Researcher: The target is a bacterial DUF4242 domain-containing protein. Its site is a helical face beside a strand, and the design is a 68-residue helical minibinder.

Target sequence: MQVYMVERSLKGIQMNDLAAAQKRAISTGVEMTQAGIPVRYIRSTFAPDSGRCMCLFEANDAEQVKKLNETANIPFDNIVPALDLTP

Starting binder: QSIEEVFREMAEAGGSPRRLRRVYKRWWRRLDGEDPDSEEPIDEADFDAWSDNMEVMIRPEFEAWLRQ

Predicted structure:
């Protein structure tokens, strides 16, 4: 499994819509994993004023992350391999 | 389902972690159009991850809402 970074432009998103989108991201990842496609939402960094959002996912390839976001109907600009560097 | 309803419930929770968890569970259910007072089981791990993020996202906005 590899980490992927999804970059999004969510300027002006309402908090309730962002809450719903994150729930869909989590739930879709669980459903895909249960169907034999391992993919998991990890966390996000969101800058409210600019709308910049970076979401981390764990998956076997970028196509599964793309499929998750399309199924969950969450807009994104790109998906790139990443390293999740934590303390 | 308006964010203002969530804020009103948070104010009523009065800083109680247990009451706040109930506020977030009600919000979670409302996002899918479910009865917020439902007793149907939820995936607690999914909810915990989501609610931790919600607390980070909305706490400053809630505090600003209280001051208006």
């Amino acid at each position: 499994m590899q980490v992927y970074m999804v970059e999004r432009s969510l300027k002006g998103i309402q908090m309730n819509d962002l809450a719903a989108a994150q729930k869909r991201a989590i739930s879709t990842g669980v459903e895909m994993t249960q169907a034999g496609i391992p993919v998991r939402y990890i966390r996000s960094t969101f800058a409210p004023d600019s709308g910049r959002c970076m979401c981390l996912f764990e998956a076997n390839d970028a196509e599964q992350v793309k499929k998750l976001n399309e199924t969950a109907n969450i807009p994104f600009d790109n998906i790139v391999p990443a390293l999740d560097l934590t303390p | 389902q308006s964010i203002e309803e969530v804020f009103r419930e948070m104010a009523e929770a009065g800083g109680s972690p247990r009451r706040l968890r109930r506020v977030y569970k009600r919000w979670w259910r409302r996002l899918d159009g479910e009865d917020p007072d439902s007793e149907e089981p939820i995936d607690e791990a999914d909810f915990d991850a989501w609610s931790d993020n919600m607390e980070v996202m909305i706490r400053p906005e809630f505090e600003a809402w209280l001051r208006q």

Modeller: All structures here are computed, and each swap's effect is inferred from a prediction rather than measured. Binder helices 2 and 3 supply most of the starting interface. Each candidate is built on the best design so far and compared with it.

Researcher: What does Trp28→Gln + Asn53→Ile do? Trp28 lies against target Lys23, with a backbone hydrogen bond, while Asn53 hydrogen-bonds to target Gln22 and Tyr41.

Modeller: It gives a predicted loss. Both new residues still touch those partners, but the hydrogen bonds disappear. That may be the cost, though neither swap can be blamed separately.

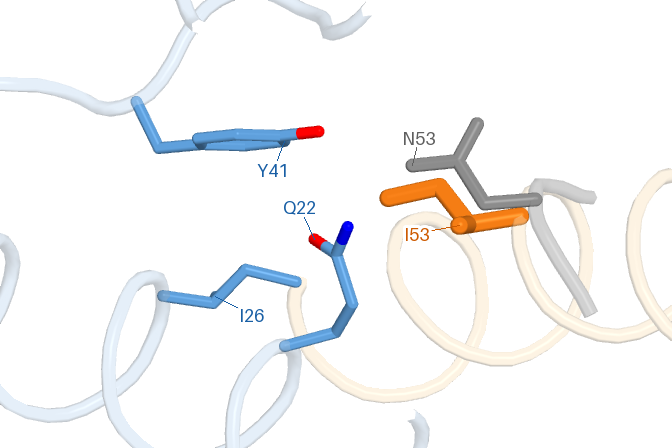
Asn53→Ile beside target Gln22, Ile26 and Tyr41, with the old side chain gray, the new one orange and target residues blue. Throughout, dashed lines are the polar contacts of just the one model drawn; some don't hold up in repeat predictions, and the text doesn't count them.

Researcher: And Gln1→Met + Glu40→Ala + Asp46→Glu? Gln1 has a backbone hydrogen bond with target Asn16, loop residue Glu40 has no steady partner, and Asp46 in helix 3 touches target Ile26.

Modeller: A predicted gain, so all three carry forward. Glu46 also reaches target Ser27 and Val30, hydrogen-bonding to the serine, while contacts at the other two positions are unchanged. Position 46 is a plausible source, but it isn't isolated.

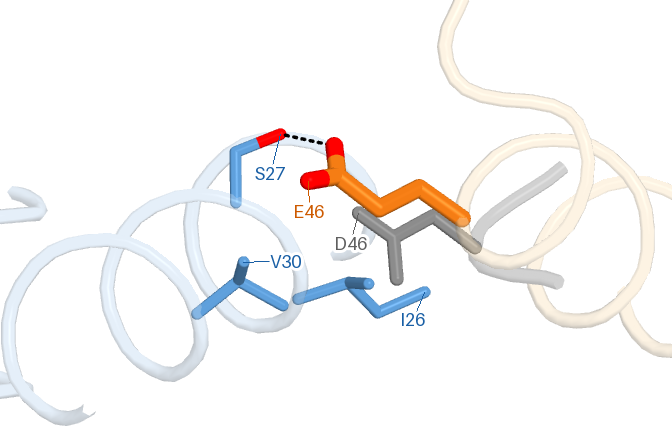
Asp46→Glu with target Ile26, Ser27 and Val30.

Researcher: Trp50, in helix 3, hydrogen-bonds to the backbone of target Ala19 and rests against target Gln22 and Lys23. What about Trp50→Phe?

Modeller: The predicted loss is large. Phenylalanine only grazes target Ala19 and Gln22. It is smaller and lacks the indole NH, so it probably gives up both a snug fit and a polar anchor.

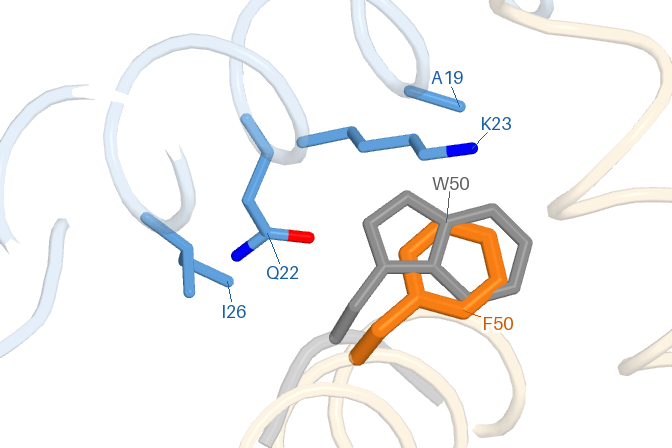
Trp50→Phe with target Ala19, Gln22, Lys23 and Ile26.

Researcher: How does Met1→Phe + Asp32→Leu + Ile58→Lys fare? Met1 has the backbone bond to target Asn16, Asp32 forms a salt bridge with target Lys23, and Ile58 touches target Met15.

Modeller: It brings a large predicted loss, and the binder cannot be placed reliably. Removing a charge pair and putting a charge beside a greasy methionine could each contribute.

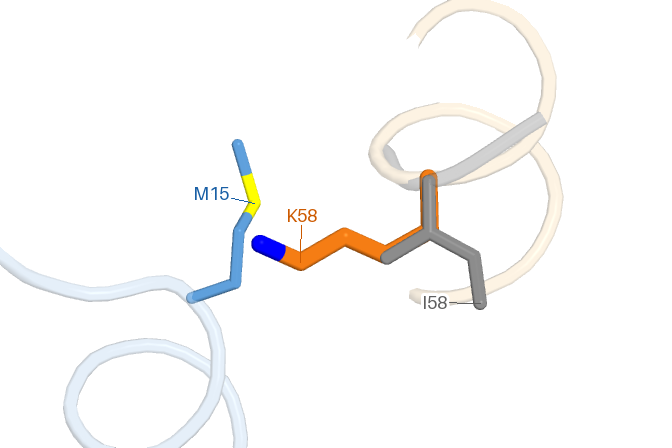
Ile58→Lys near target Met15, laid onto the earlier design's pose.

Researcher: Take Trp27→Met + Trp28→Asp, in helix 2. Trp27 hydrogen-bonds to target Asn16 and covers target Ala19, and Trp28 meets target Lys23.

Modeller: That is a large predicted loss, with no dependable binding arrangement. The two broad rings may help seat helix 2, although their shares can't be separated.

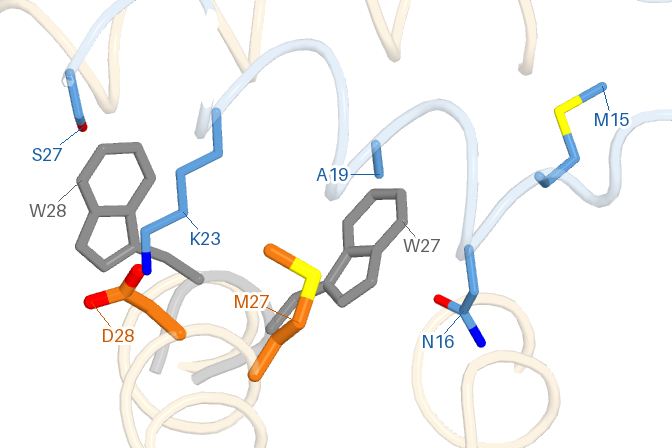
Trp27→Met + Trp28→Asp overlaid on the earlier pose, with target Met15, Asn16, Ala19, Lys23 and Ser27.

Researcher: What of Trp27→Ser + Asp32→Gln + Glu61→Gly? Trp27 meets target Asn16 and Ala19, Asp32 pairs with target Lys23, and Glu61 leans on target Met15.

Modeller: A large loss is predicted, and the binder's placement is uncertain. Losing the ring or the salt bridge could explain it, as could glycine loosening helix 3.

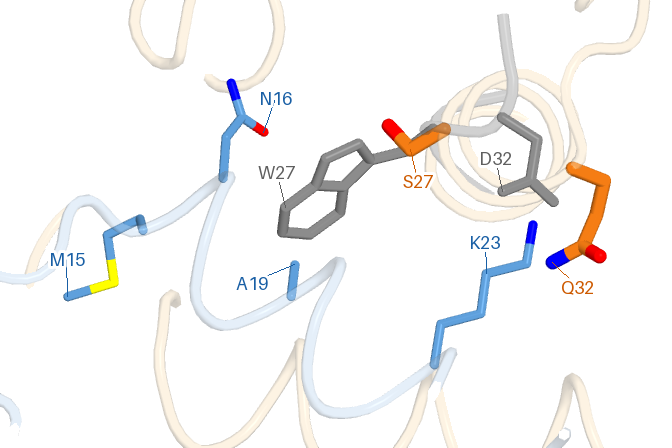
Trp27→Ser + Asp32→Gln overlaid on the earlier pose, with target Met15, Asn16, Ala19 and Lys23.

Researcher: Ala49, in helix 3, just brushes target Ile26. What happens with Ala49→Trp?

Modeller: It comes out as a predicted loss. The ring lies against target Ile26, Tyr41 and Ile42, so contact grows, which doesn't explain the result. Its bulk may fit awkwardly beside the strand.

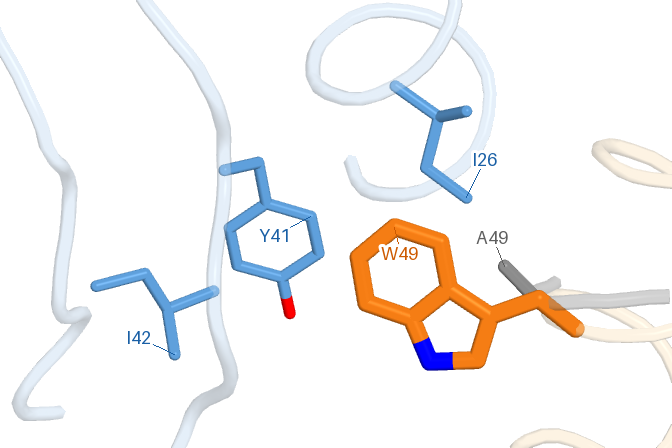
Ala49→Trp with target Ile26, Tyr41 and Ile42.

Researcher: And Trp27→His + Trp28→Tyr + Glu46→Met? The tryptophans engage target Asn16, Ala19 and Lys23, while Glu46 spans target Ile26, Ser27 and Val30.

Modeller: This candidate shows a large predicted loss and yields no trustworthy pose. Aromatic character alone may be insufficient at binder positions 27 and 28, but the third swap clouds that reading.

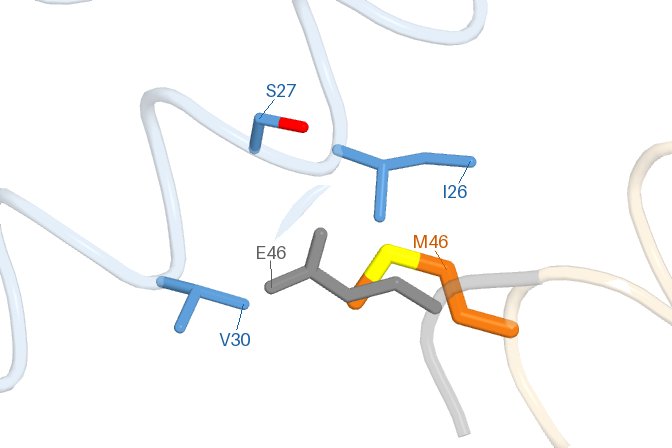
Glu46→Met with target Ile26, Ser27 and Val30.

Researcher: Ile58, in helix 3, sits against target Met15. How about Ile58→Tyr by itself?

Modeller: The result is a large predicted loss. Tyrosine keeps that contact and even hydrogen-bonds to the methionine's backbone. The contacts don't account for the drop, though a long, rigid ring may suit this spot less than a compact aliphatic group.

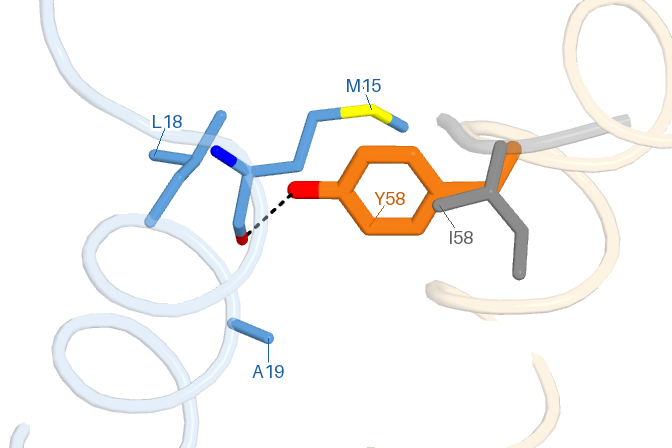
Ile58→Tyr with target Met15, Leu18 and Ala19.

Researcher: Consider Glu46→Trp + Asn53→Gln + Ile58→Val. Glu46 touches target Ile26, Ser27 and Val30, Asn53 hydrogen-bonds to target Gln22, and Ile58 meets target Met15.

Modeller: Together they produce a large predicted loss. Trp46 contacts target Ile26 and Tyr41, while Gln53 and Val58 scarcely reach their partners. Even a one-carbon change in length may spoil a fit, though no single swap is shown to be responsible.

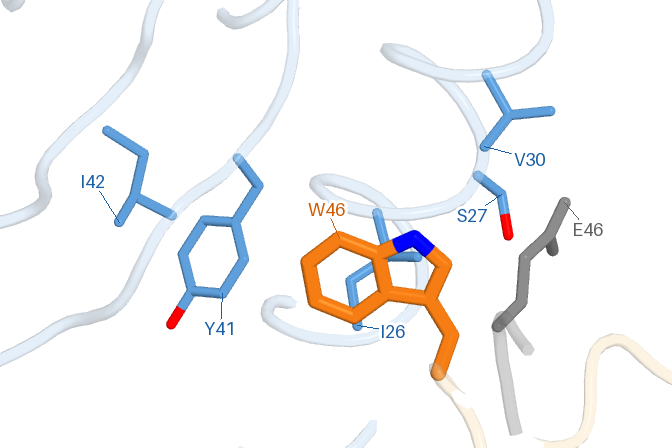
Glu46→Trp with target Ile26, Ser27, Val30, Tyr41 and Ile42.

Researcher: Leu31, in helix 2, covers target Ala19 and Ala20. What does Leu31→Phe give?

Modeller: A predicted loss. Phenylalanine keeps both alanines and adds target Asn16 and Lys23, so missing contact isn't the explanation. Leucine may simply nestle better against those small side chains.

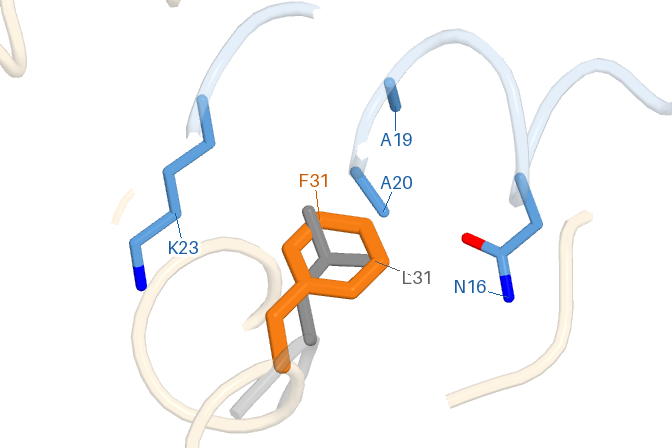
Leu31→Phe with target Asn16, Ala19, Ala20 and Lys23.

Researcher: What about Met1→Gln + Ala49→Gln? Met1 has its backbone bond to target Asn16, and Ala49 lightly touches target Ile26.

Modeller: The pair gives a predicted gain, and both enter the best design so far. Gln1 only skims target Asn16, but Gln49 lies along target Ile26 and Tyr41 and hydrogen-bonds to the backbone of target Tyr41 and Ile42. An amide can both donate and accept hydrogen bonds, which likely suits this strand better than tryptophan's bulk, although the swap isn't isolated.

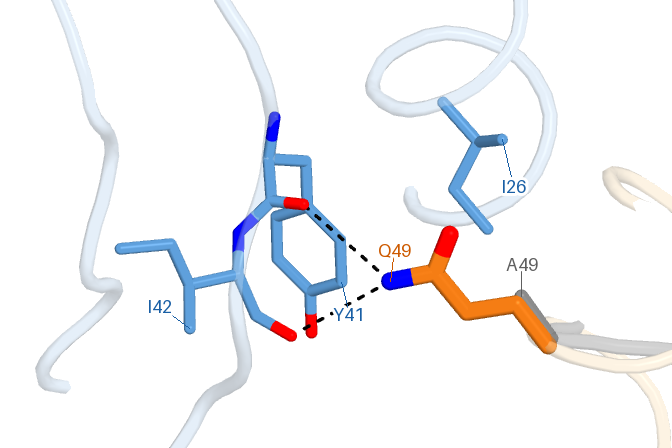
Ala49→Gln with target Ile26, Tyr41 and Ile42.

Researcher: And Ile3→Leu + Met54→Leu? Ile3, in helix 1, touches target Met15, and Met54, in helix 3, rests on target Ala19 and Gln22.

Modeller: Here the prediction is a loss. Leu3 keeps its contact, but Leu54 hardly reaches either partner, and binder Glu61 leaves target Met15. Methionine's longer, flexible chain may be what bridges the gap at position 54.

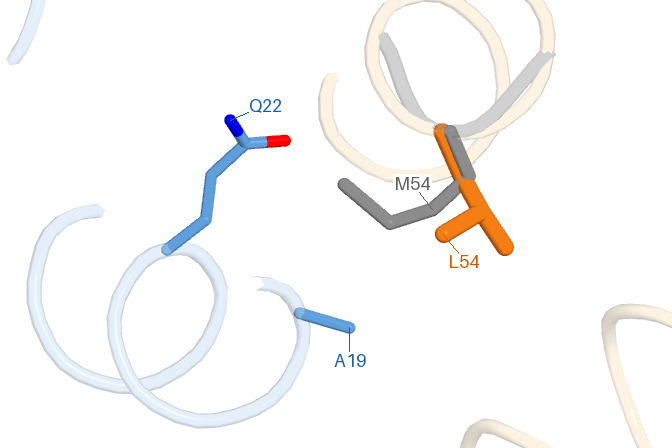
Met54→Leu with target Ala19 and Gln22.

Researcher: How does Trp27→His + Met57→Val do? Trp27 engages target Asn16 and Ala19, and Met57 lies against target Met15 and Leu18.

Modeller: It suffers a large predicted loss. His27 retains the hydrogen bond but loses target Ala19, and Val57 loses target Leu18. Contacts also shift at binder Ile3, Trp28 and Leu31, suggesting that the smaller side chains together disturb how the binder sits.

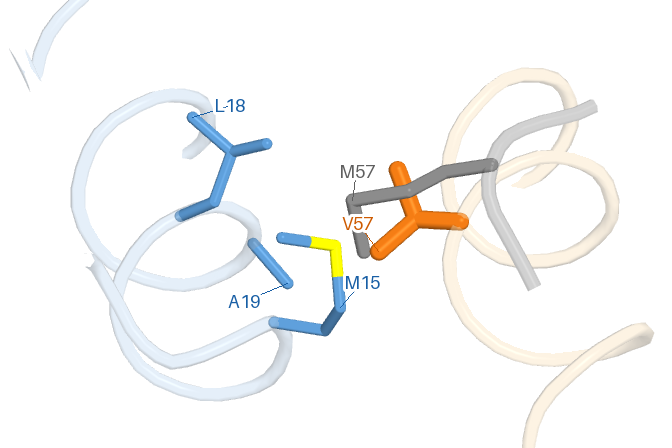
Met57→Val with target Met15, Leu18 and Ala19.

Researcher: Take Gln1→Ser + Leu31→Phe + Ile58→Met. Gln1 skims target Asn16, Leu31 covers target Ala19 and Ala20, and Ile58 meets target Met15.

Modeller: That makes a predicted loss. Ser1 has no steady contact, Phe31 adds target Lys23 and Met58 adds target Asn16, while binder Trp28 loses its backbone hydrogen bond. Phe31 is a reasonable suspect, since it is also unfavorable alone.

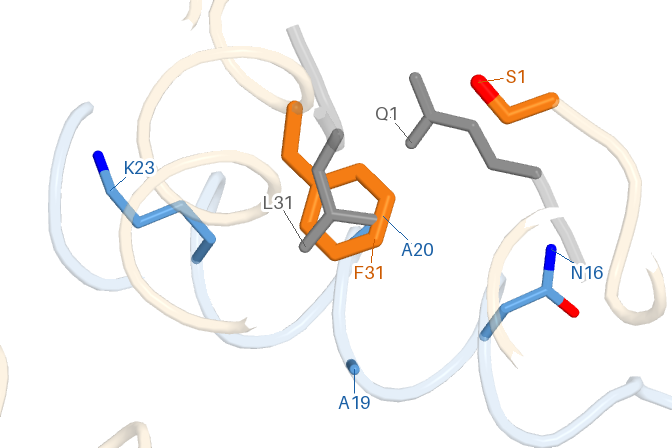
Leu31→Phe + Gln1→Ser with target Asn16, Ala19, Ala20 and Lys23.

Researcher: What of Trp28→Thr + Glu46→Val + Met54→Leu? Trp28 meets target Lys23, Glu46 spans target Ile26, Ser27 and Val30, and Met54 touches target Ala19 and Gln22.

Modeller: The predicted loss is large, leaving no reliable pose to inspect. Threonine and valine branch close to the backbone, which helices tend to dislike, and lost packing could add to the cost.

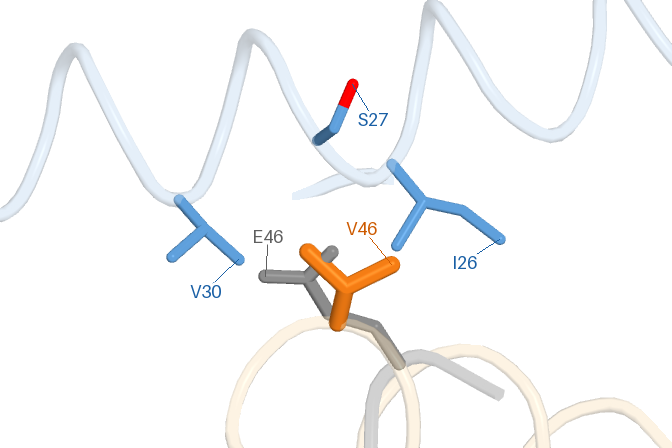
Glu46→Val with target Ile26, Ser27 and Val30.

Researcher: Binder Ala40 sits in a loop without steady target contact. What does Ala40→Glu do?

Modeller: The prediction is essentially unchanged, and alanine stays. Glutamate finds no partner either, which suggests this position contributed little to the earlier gain.

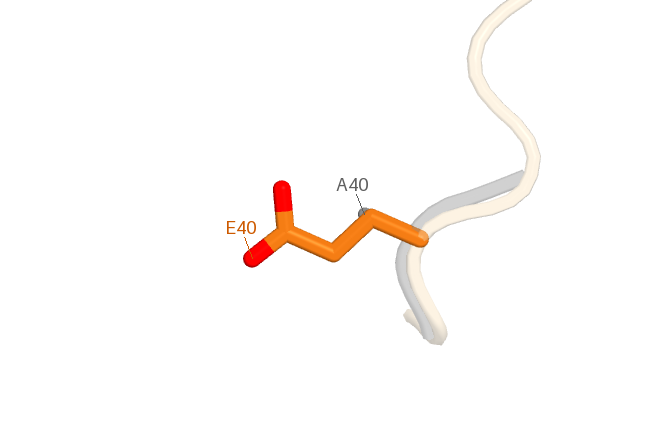
Ala40→Glu, with no target residue close enough to be drawn.

Researcher: Glu61, in helix 3, leans on target Met15. And Glu61→Leu?

Modeller: Neither a gain nor a loss to speak of is predicted, so glutamate remains. Leucine touches target Met15 while binder Ile58 stops doing so, perhaps trading one contact for another.

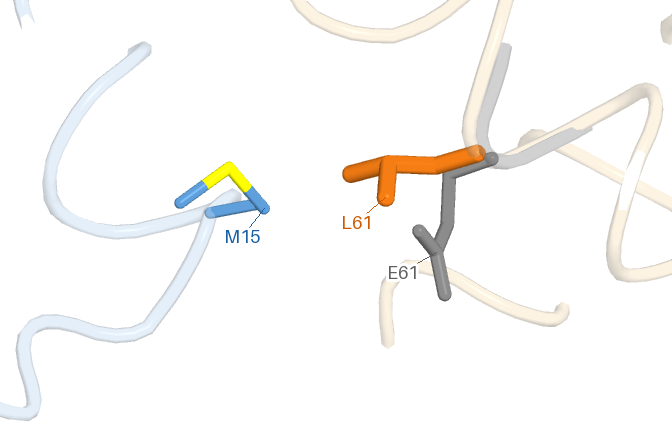
Glu61→Leu with target Met15.

Researcher: How about Glu46→Ala? Glu46 lies against target Ile26, Ser27 and Val30 and hydrogen-bonds to the serine.

Modeller: It gives a predicted gain and is kept. Ala46 merely grazes target Ile26, while binder Leu31 picks up target Lys23. The local contacts don't explain this. Alanine favors a helix more than glutamate does, and glutamate more than aspartate, so helix stability could fit both gains involving this position.

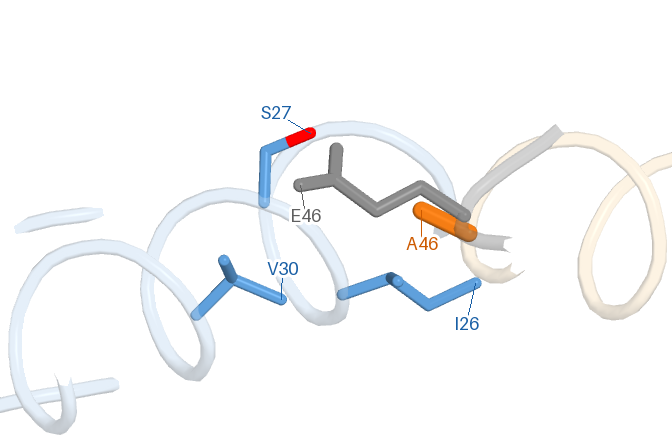
Glu46→Ala with target Ile26, Ser27 and Val30.

Researcher: Which design ranks highest overall?

Modeller: That Ala46 candidate, which differs from the start by Glu40→Ala + Asp46→Ala + Ala49→Gln. It shows a large predicted gain over the start and a confidently modelled interface.

Final binder: QSIEEVFREMAEAGGSPRRLRRVYKRWWRRLDGEDPDSEAPIDEAAFDQWSDNMEVMIRPEFEAWLRQ

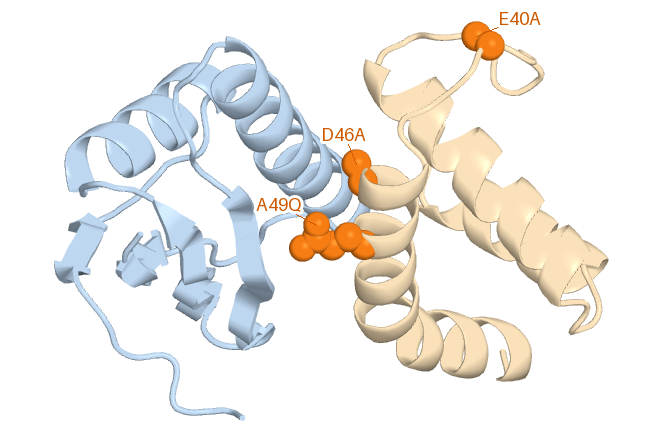
The whole final complex, target pale blue and binder pale orange, with side chains that differ from the start as orange spheres.

Researcher: So what does this target want from a binder?

Modeller: The predictions favor closely fitted hydrophobic groups along the target helix, supported by hydrogen bonds. Single swaps make the clearest case for binder Trp50, bonded to the backbone of target Ala19, for Leu31 over the target's two alanines, and for Ile58 against target Met15.

Combined swaps suggest keeping binder Trp27 and Trp28, Asp32 opposite target Lys23, the short amide of Asn53 at target Gln22, and flexible methionines at binder positions 54 and 57. They also point to glutamine at 49 for reaching the target strand's backbone. Small, helix-friendly alanine is favored at binder position 46, while 40 and 61 tolerate the alternatives tried singly.

The predictions argue against bulky rings at binder positions 31, 49 and 58, and against shrinking the interface tryptophans. Shape appears to matter more than the amount of contact, since several candidates touch more of the target and still rank lower.